Q: The target is DNA-directed RNA polymerase subunit Rpo4: MSGRKIDERPVSIPEVKDIMDNIKEQLEKIDAEEGMSHFQEITFSFVNKFVKMEARIAKKIIKFLMEKYTIEELYAINIVNINPQSVPEMRSILEKSFTGKAFSDQQLEIILEELEDIKTA

The starting minibinder is: MSEEEIEEKKKEFREKSEEVIKEIREKTGNEELEELVRKIFKALETLAEYDPSLWDEVIAYADELLEYLQ

This is the structural model for those sequences.
Amino acid sequence: MSGRKIDERPVSIPEVKDIMDNIKEQLEKIDAEEGMSHFQEITFSFVNKFVKMEARIAKKIIKFLMEKYTIEELYAINIVNINPQSVPEMRSILEKSFTGKAFSDQQLEIILEELEDIKTA
Amino acid sequence: MSEEEIEEKKKEFREKSEEVIKEIREKTGNEELEELVRKIFKALETLAEYDPSLWDEVIAYADELLEYLQ
Repeated sequence: MSGRKIDERPVSIPEVKDIMDNIKEQLEKIDAEEGMSHFQEITFSFVNKFVKMEARIAKKIIKFLMEKYTIEELYAINIVNINPQSVPEMRSILEKSFTGKAFSDQQLEIILEELEDIKTA
Repeated sequence: MSEEEIEEKKKEFREKSEEVIKEIREKTGNEELEELVRKIFKALETLAEYDPSLWDEVIAYADELLEYLQ
């Protein structure tokens, strides 16, 4: 496998259900058996155990982080998947982000407060 | 959990993930499904790296998919 990795965009776990529903038509072309719906059941059962926020809220947070703070999509998605609660956790997630690694502790604390506002609005 | 146990579980997850991807490819040929499942597995690996208590659960997910596909 050489060359391109244009398909390596990460997935937001809160959105997995929505993403799978959106490609449902394509899934049915391959196998109309009950097997594909069972595949979805297995995945949704697992996702529901560990999702940290509603898909709608996750989408808002991702957009907010990318637009206001210019955080790369990968790291914005990691933030909603992990749901960090502290500055050290945020630093760990943003360690390799070009924009995110430059934030001060005070800026990260403000970002955390803003994320909580979005989750509770 | 020891560092060796974590590394062993990470290796187990990666191996099972590749088996799931292989089964999806061979049985469906669906590139979009393969791509989505790869992304889910990468997200799960990232979660388990941040919270090692999740390794058993992400492995169980891969196992359940693999059992279904085989």

A: All structures and binding effects here are computational predictions, with no experimental measurement behind them.

Q: Can you help me understand how mutating binder Val37 to Tyr and Tyr68 to Glu affects recognition?

A: Predicted recognition improves greatly, and this variant becomes the template for further mutations. Tyr37 keeps valine's contact with target Phe39 and also reaches target Thr43, forming a hydrogen bond. Glu68 stays against target His38, Phe39 and Ile42 but loses tyrosine's bond to the Gly35 backbone. The added reach at 37 may help, though neither mutation is isolated.

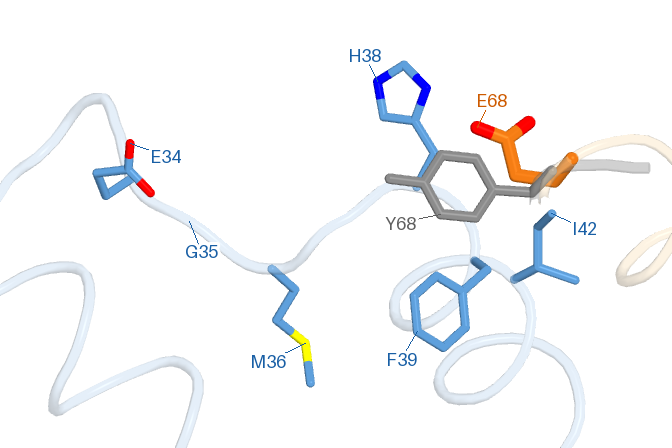
Binder Tyr68 to Glu, with the old side chain gray, the new one orange and target residues, including His38, Phe39 and Ile42, blue. Here and below, any dashes link polar atoms that lie close in one sampled model; a bond that most other predictions lack is treated as absent in the text.

Q: Is binder Tyr61 to Phe an upgrade?

A: Yes, a predicted upgrade, and the new template. The ring still lies against target Ile42, Thr43 and Phe46, without the hydrogen bond to Thr43. Perhaps that bond does not repay the cost of burying a hydroxyl in a mostly nonpolar patch.

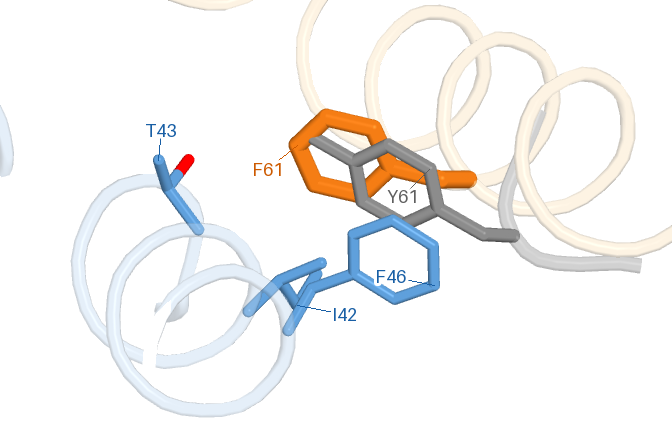
Binder Tyr61 to Phe beside target Ile42, Thr43 and Phe46.

Q: Is it true that binder Tyr37 to Asn with Tyr50 to Arg would leave binding unaffected?

A: No, predicted binding drops. Asn37 still meets target Phe39 but loses the contact and hydrogen bond with Thr43, probably because it is too short. Arg50 retains tyrosine's contacts with target Ile82, Ser92 and Ile93 and adds hydrogen bonding to Ser92, which does not rescue the pair.

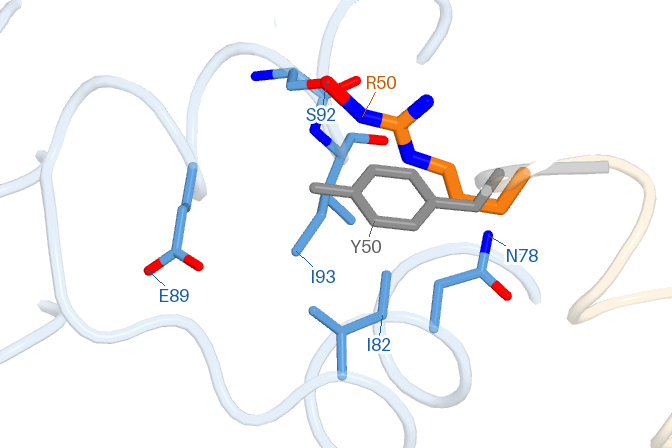
Binder Tyr50 to Arg near target Ile82, Ser92 and Ile93.

Q: Is binder Leu44 to Ile with Leu47 to Val expected to enhance or reduce affinity?

A: It is expected to reduce it sharply. Both leucines touch target Phe50, and neither replacement does. Ile44 keeps target Phe46, while Val47 only grazes target Ile13 and Asn81. Side chains that branch next to the backbone may fit poorly here, and they also favor helices less than leucine does.

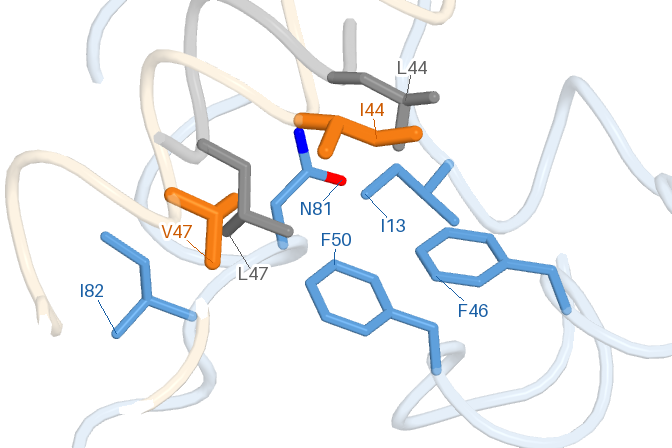
Binder Leu44 to Ile and Leu47 to Val with target Ile13, Phe46, Phe50 and Asn81.

Q: How does binder Val58 to Ala look for binding?

A: Very poor; modelled binding deteriorates markedly. Valine rests against target Phe46, whereas alanine has no lasting contact with the target. Since this is the only mutation, even that small piece of hydrophobic packing appears important.

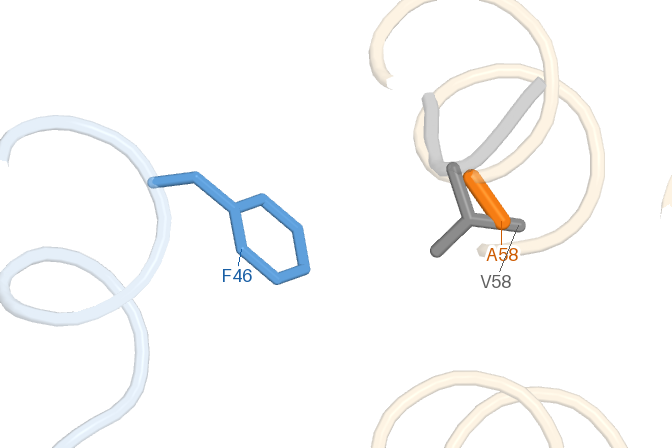
Binder Val58 to Ala beside target Phe46.

Q: What do binder Asn30 to Asp and Leu36 to Met do to recognition?

A: Predicted recognition suffers. The binder's loop loses its faint contact with target Ile30 when position 30 becomes Asp. Met36 keeps leucine's contacts with target Ile19 and Met20 and adds Ile23. The new charge or methionine's flexibility could be responsible, but the contacts do not settle it.

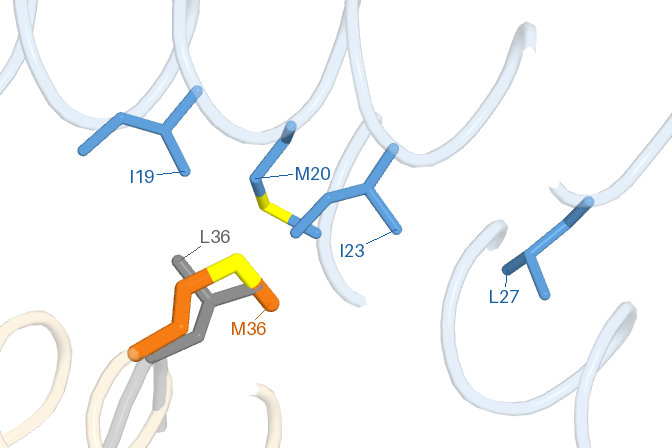
Binder Leu36 to Met among target Ile19, Met20, Ile23 and Leu27.

Q: Is binder Thr28 to Tyr with Phe61 to Met an upgrade?

A: No, a large predicted downgrade. Position 28 trades target Ile30 and Glu34 for Met36. Met61 keeps target Thr43 and Phe46 but loses Ile42, suggesting that a flexible chain covers this patch less well than a ring. Either mutation could contribute.

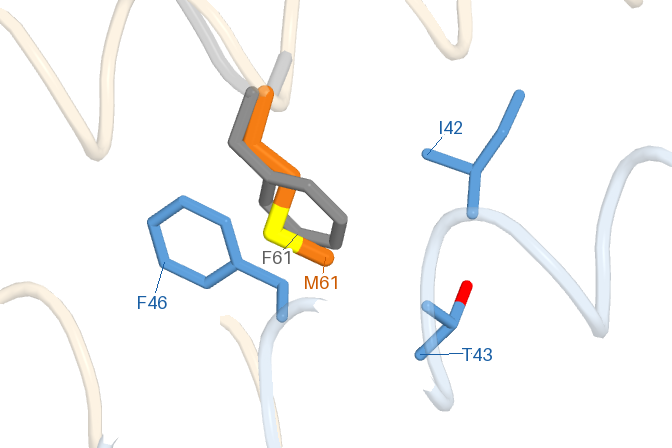
Binder Phe61 to Met with target Ile42, Thr43 and Phe46.

Q: Would binder Tyr50 to Phe with Phe61 to Tyr leave binding unaffected?

A: No, computed binding falls. Phe50 keeps target Ile82, Ser92 and Ile93 and adds Asn78, while Tyr61 regains its hydrogen bond to target Thr43. The decline fits the earlier preference for Phe at 61, so the effect of Phe50 itself is uncertain.

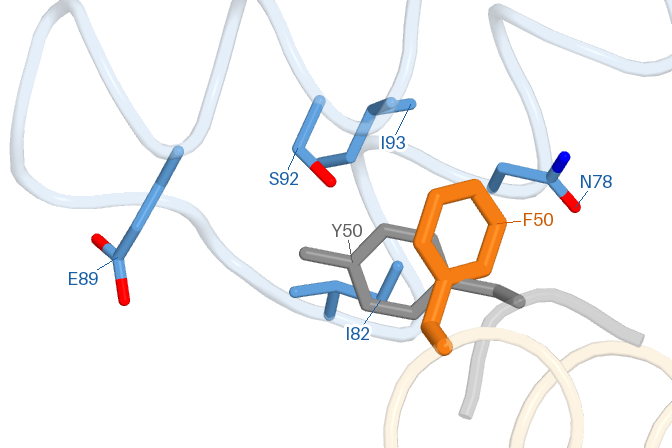
Binder Tyr50 to Phe near target Asn78, Ile82, Ser92 and Ile93.

Q: Should binder Tyr37 to Val with Glu68 to Leu enhance or reduce affinity?

A: A large reduction is expected. Val37 keeps target Phe39 but no longer reaches Thr43. Leu68 stays on target His38 and Ile42 and adds Phe39, but loses glutamate's hydrogen bond to the His38 backbone. Both positions give up polar interactions, and either loss may matter.

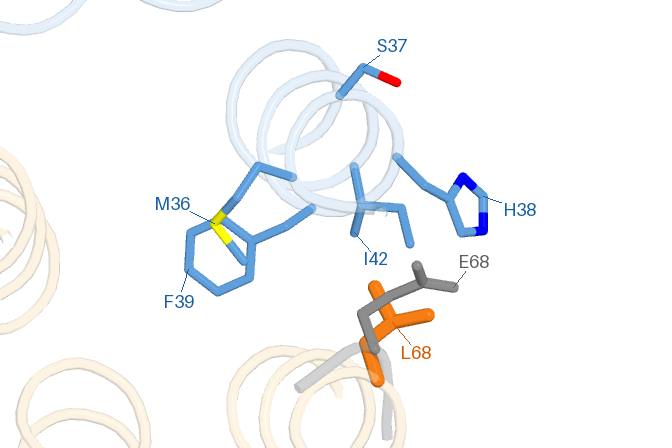
Binder Glu68 to Leu beside target His38, Phe39 and Ile42.

Q: How does binder Phe61 to Leu look?

A: Very poor, with much weaker predicted binding. Leucine keeps target Phe46 but lets go of Ile42 and Thr43. Being hydrophobic seems insufficient here: the position apparently needs the breadth of a ring to span this face of the target helix.

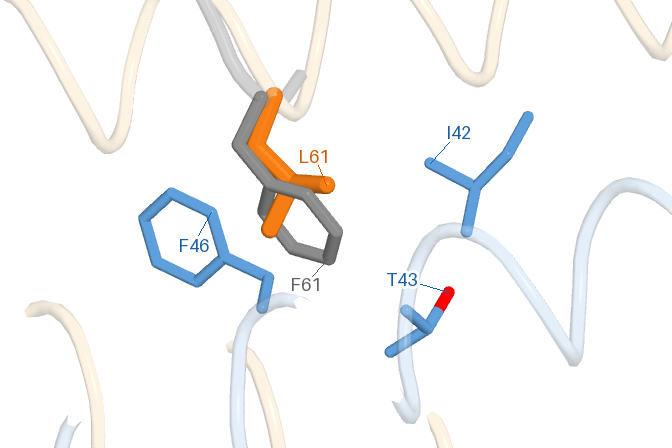
Binder Phe61 to Leu with target Ile42, Thr43 and Phe46.

Q: Can you explain how binder Lys27 to Tyr and Tyr37 to Phe affect recognition?

A: Recognition is predicted to suffer. Lys27 brushes target Glu34 and Met36, whereas Tyr27 finds no stable partner. Phe37 still touches target Phe39 and Thr43 but cannot hydrogen-bond to the latter. That suggests a useful hydroxyl at 37, although the mutation at 27 clouds the comparison.

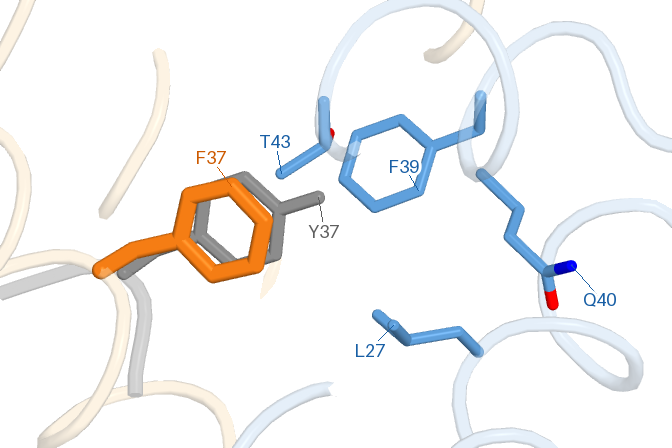
Binder Tyr37 to Phe near target Phe39, Gln40 and Thr43.

Q: Is binder Leu36 to Gly with Ala43 to Glu an upgrade?

A: No, a steep predicted downgrade. Glycine gives up leucine's packing against target Ile19 and Met20 and may destabilize the binder's second helix. Where Ala43 only skims target Val11 and Ile13, glutamate rests on Ile13 and hydrogen-bonds to target Asn81, but also brings charge near a nonpolar surface.

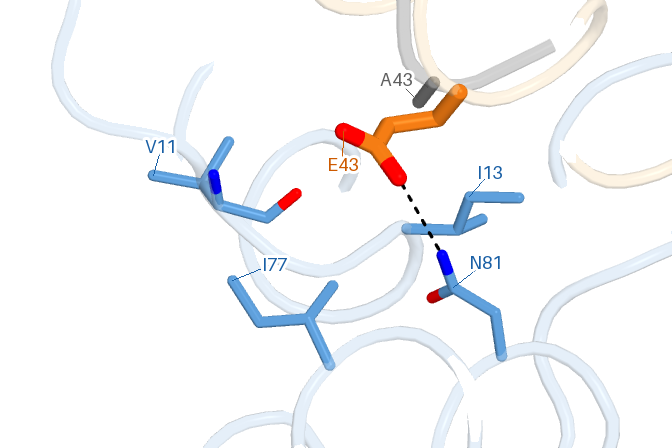
Binder Ala43 to Glu near target Val11, Ile13 and Asn81.

Q: Is it true that binder Leu33 to Tyr with Lys39 to Ile would leave binding unchanged?

A: No, predicted binding rises, and this becomes the template. Leu33 hardly reaches target Leu27 and Ile30; tyrosine settles against them, along with target Asp31 and Phe39, and hydrogen-bonds to Asp31 and Gln40. Ile39 touches target Val11 just as lysine does. The contacts point toward Tyr33, whose ring and hydroxyl suit this mixed surface, but its effect is not isolated.

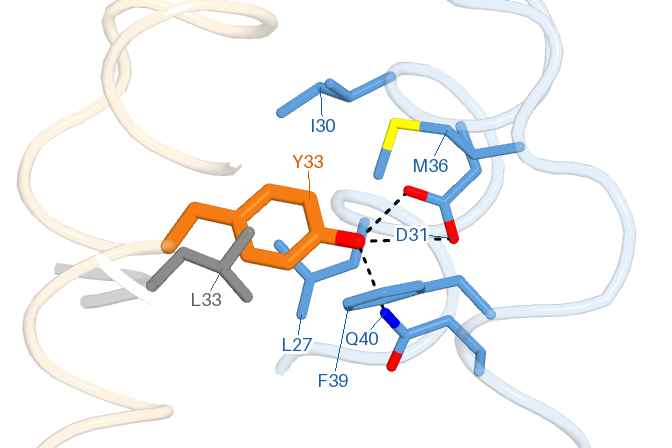
Binder Leu33 to Tyr among target Leu27, Ile30, Asp31, Phe39 and Gln40.

Q: Is binder Glu31 to Asn with Leu54 to Ile expected to enhance or reduce affinity?

A: It is expected to do neither, so the template stays. Position 31 makes no persistent target contact in either form, and isoleucine at 54 preserves leucine's hydrophobic contact with target Phe50.

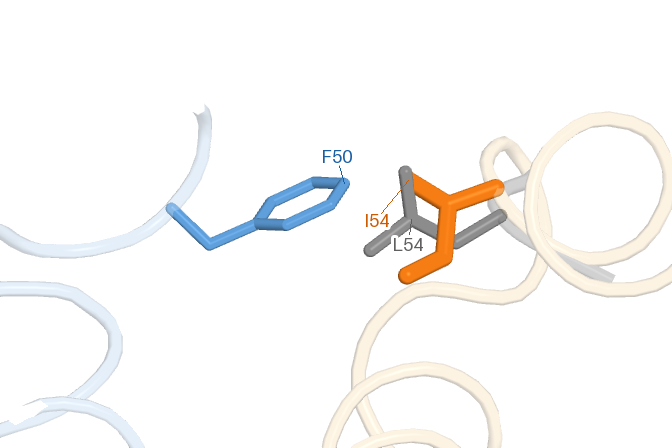
Binder Leu54 to Ile beside target Phe50.

Q: How does binder Glu32 to Gln look for binding?

A: Unremarkable, with predicted binding about the same, so it is not kept. Glutamate lightly touches target Gln26, and glutamine only grazes target Ile23 and Gln26. The charge seems to matter little at this edge.

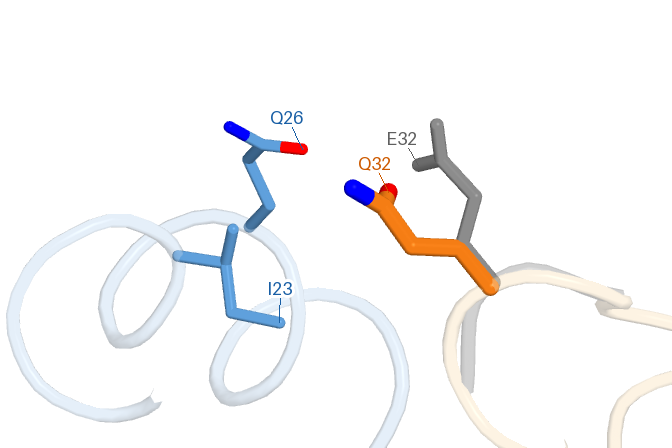
Binder Glu32 to Gln near target Ile23 and Gln26.

Q: What happens to recognition with binder Ala43 to Met and Leu44 to Phe?

A: Modelled recognition suffers. Met43 replaces alanine's light contacts with packing against target Ser12, Ile13 and Val16, and Phe44 extends from target Phe46 to Val47 and Phe50. Elsewhere, binder Thr28 and Asn30 lose target Ile30, and binder Tyr33 loses target Leu27. The added bulk may shift how the binder sits.

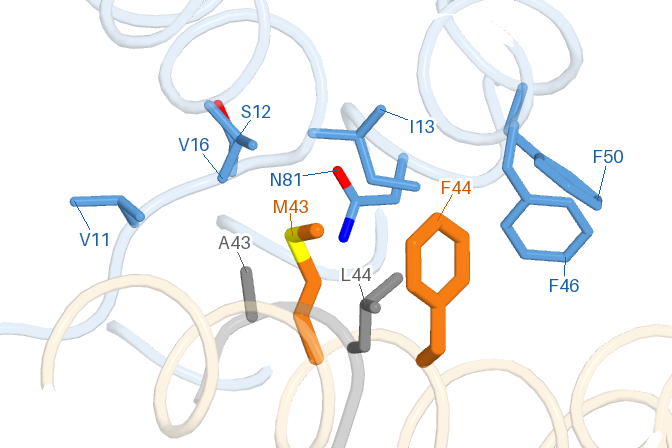
Binder Ala43 to Met and Leu44 to Phe with target Ile13, Val16, Phe46 and Phe50.

Q: Is binder Tyr33 to Trp with Leu69 to Glu an upgrade?

A: No, a predicted downgrade. Trp33 keeps target Leu27 and hydrogen-bonds to Glu34, but loses tyrosine's bonds to target Asp31 and Gln40 and its packing against Ile30 and Phe39. Glu69 keeps target Phe39 but loses Met36. Both an oversized ring and a charge beside hydrophobic residues are plausible costs.

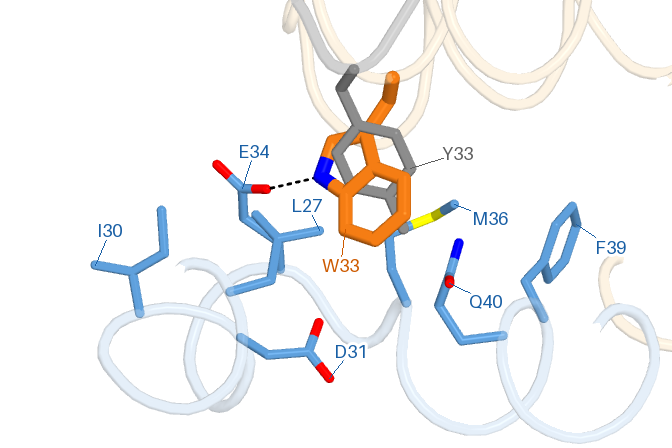
Binder Tyr33 to Trp among target Leu27, Asp31, Glu34, Met36 and Gln40.

Q: Would binder Glu64 to Ile leave binding unaffected?

A: Yes, predicted binding is essentially unaffected, and the template keeps glutamate. Both side chains lean on target Ile42, so glutamate's carbon chain may already supply the packing that is useful there.

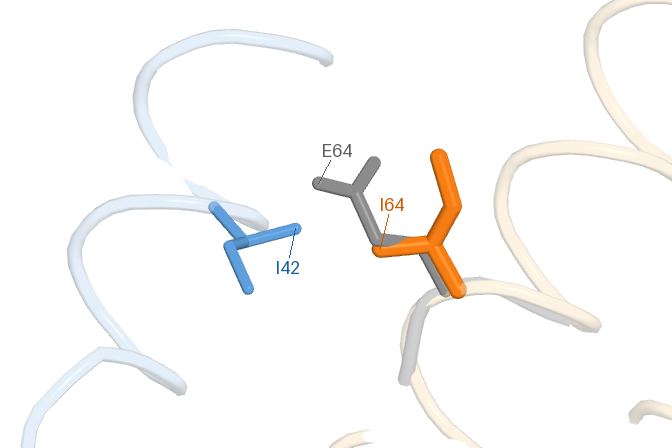
Binder Glu64 to Ile beside target Ile42.

Q: Should binder Thr28 to Met with Leu44 to Tyr enhance or reduce affinity?

A: It is expected to reduce it. Met28 keeps target Ile30 and adds Glu34 and Met36; Tyr44 keeps target Phe46 and adds Ile13, Val47 and Phe50. However, binder Tyr33 loses its packing against target Asp31 and its hydrogen bond to Gln40. Larger side chains may again gain local contact while disturbing the fit elsewhere.

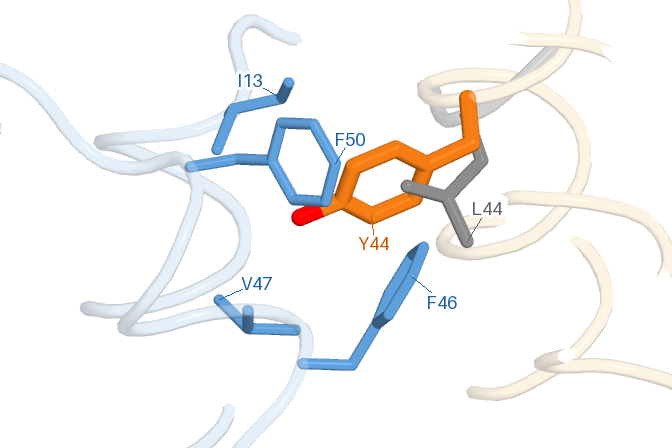
Binder Leu44 to Tyr with target Ile13, Phe46, Val47 and Phe50.

Q: Which design comes out best overall?

A: It is the template carrying Leu33 to Tyr, Val37 to Tyr, Lys39 to Ile, Tyr61 to Phe and Tyr68 to Glu. Its predicted binding is far better than that of the starting design, and its interface is modelled with confidence.

Its sequence is: MSEEEIEEKKKEFREKSEEVIKEIREKTGNEEYEELYRIIFKALETLAEYDPSLWDEVIAFADELLEELQ

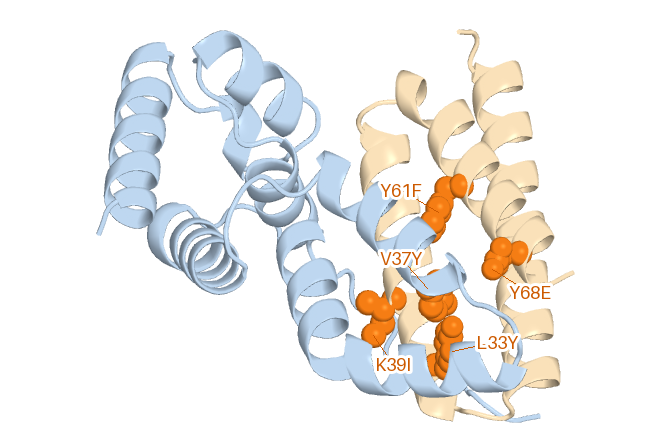
The whole final complex, with the target pale blue, the binder pale orange and side chains that differ from the start as orange spheres.

Q: What does this target want from a binder?

A: The predictions favor close hydrophobic coverage of the target helix bearing Phe39, Ile42, Thr43, Phe46 and Phe50. Single mutations give the clearest evidence: binder position 61 prefers Phe to Tyr or Leu, and position 58 prefers Val to Ala. Paired mutations also support leucines at binder 44 and 47, facing target Phe46 and Phe50, and at 36, facing target Met20.

They also favor tyrosines whose hydroxyls find suitable partners, though this rests on paired mutations. In the final model, binder Tyr33 bonds to target Asp31 and Gln40, and binder Tyr37 to target Gln40 and Thr43. Binder Glu68 bonds to the target backbone at Ser37 and His38, while binder Tyr50 covers target Ile82, Ser92 and Ile93. Binder positions 31, 32, 54 and 64 tolerate the replacements tried.

The predictions argue against shrinking binder residues 36, 37, 47, 58 or 61, and against crowding 43 and 44. An extra contact or hydrogen bond is no guarantee of improvement, so they favor side chains that fill their own site without displacing the rest of the interface.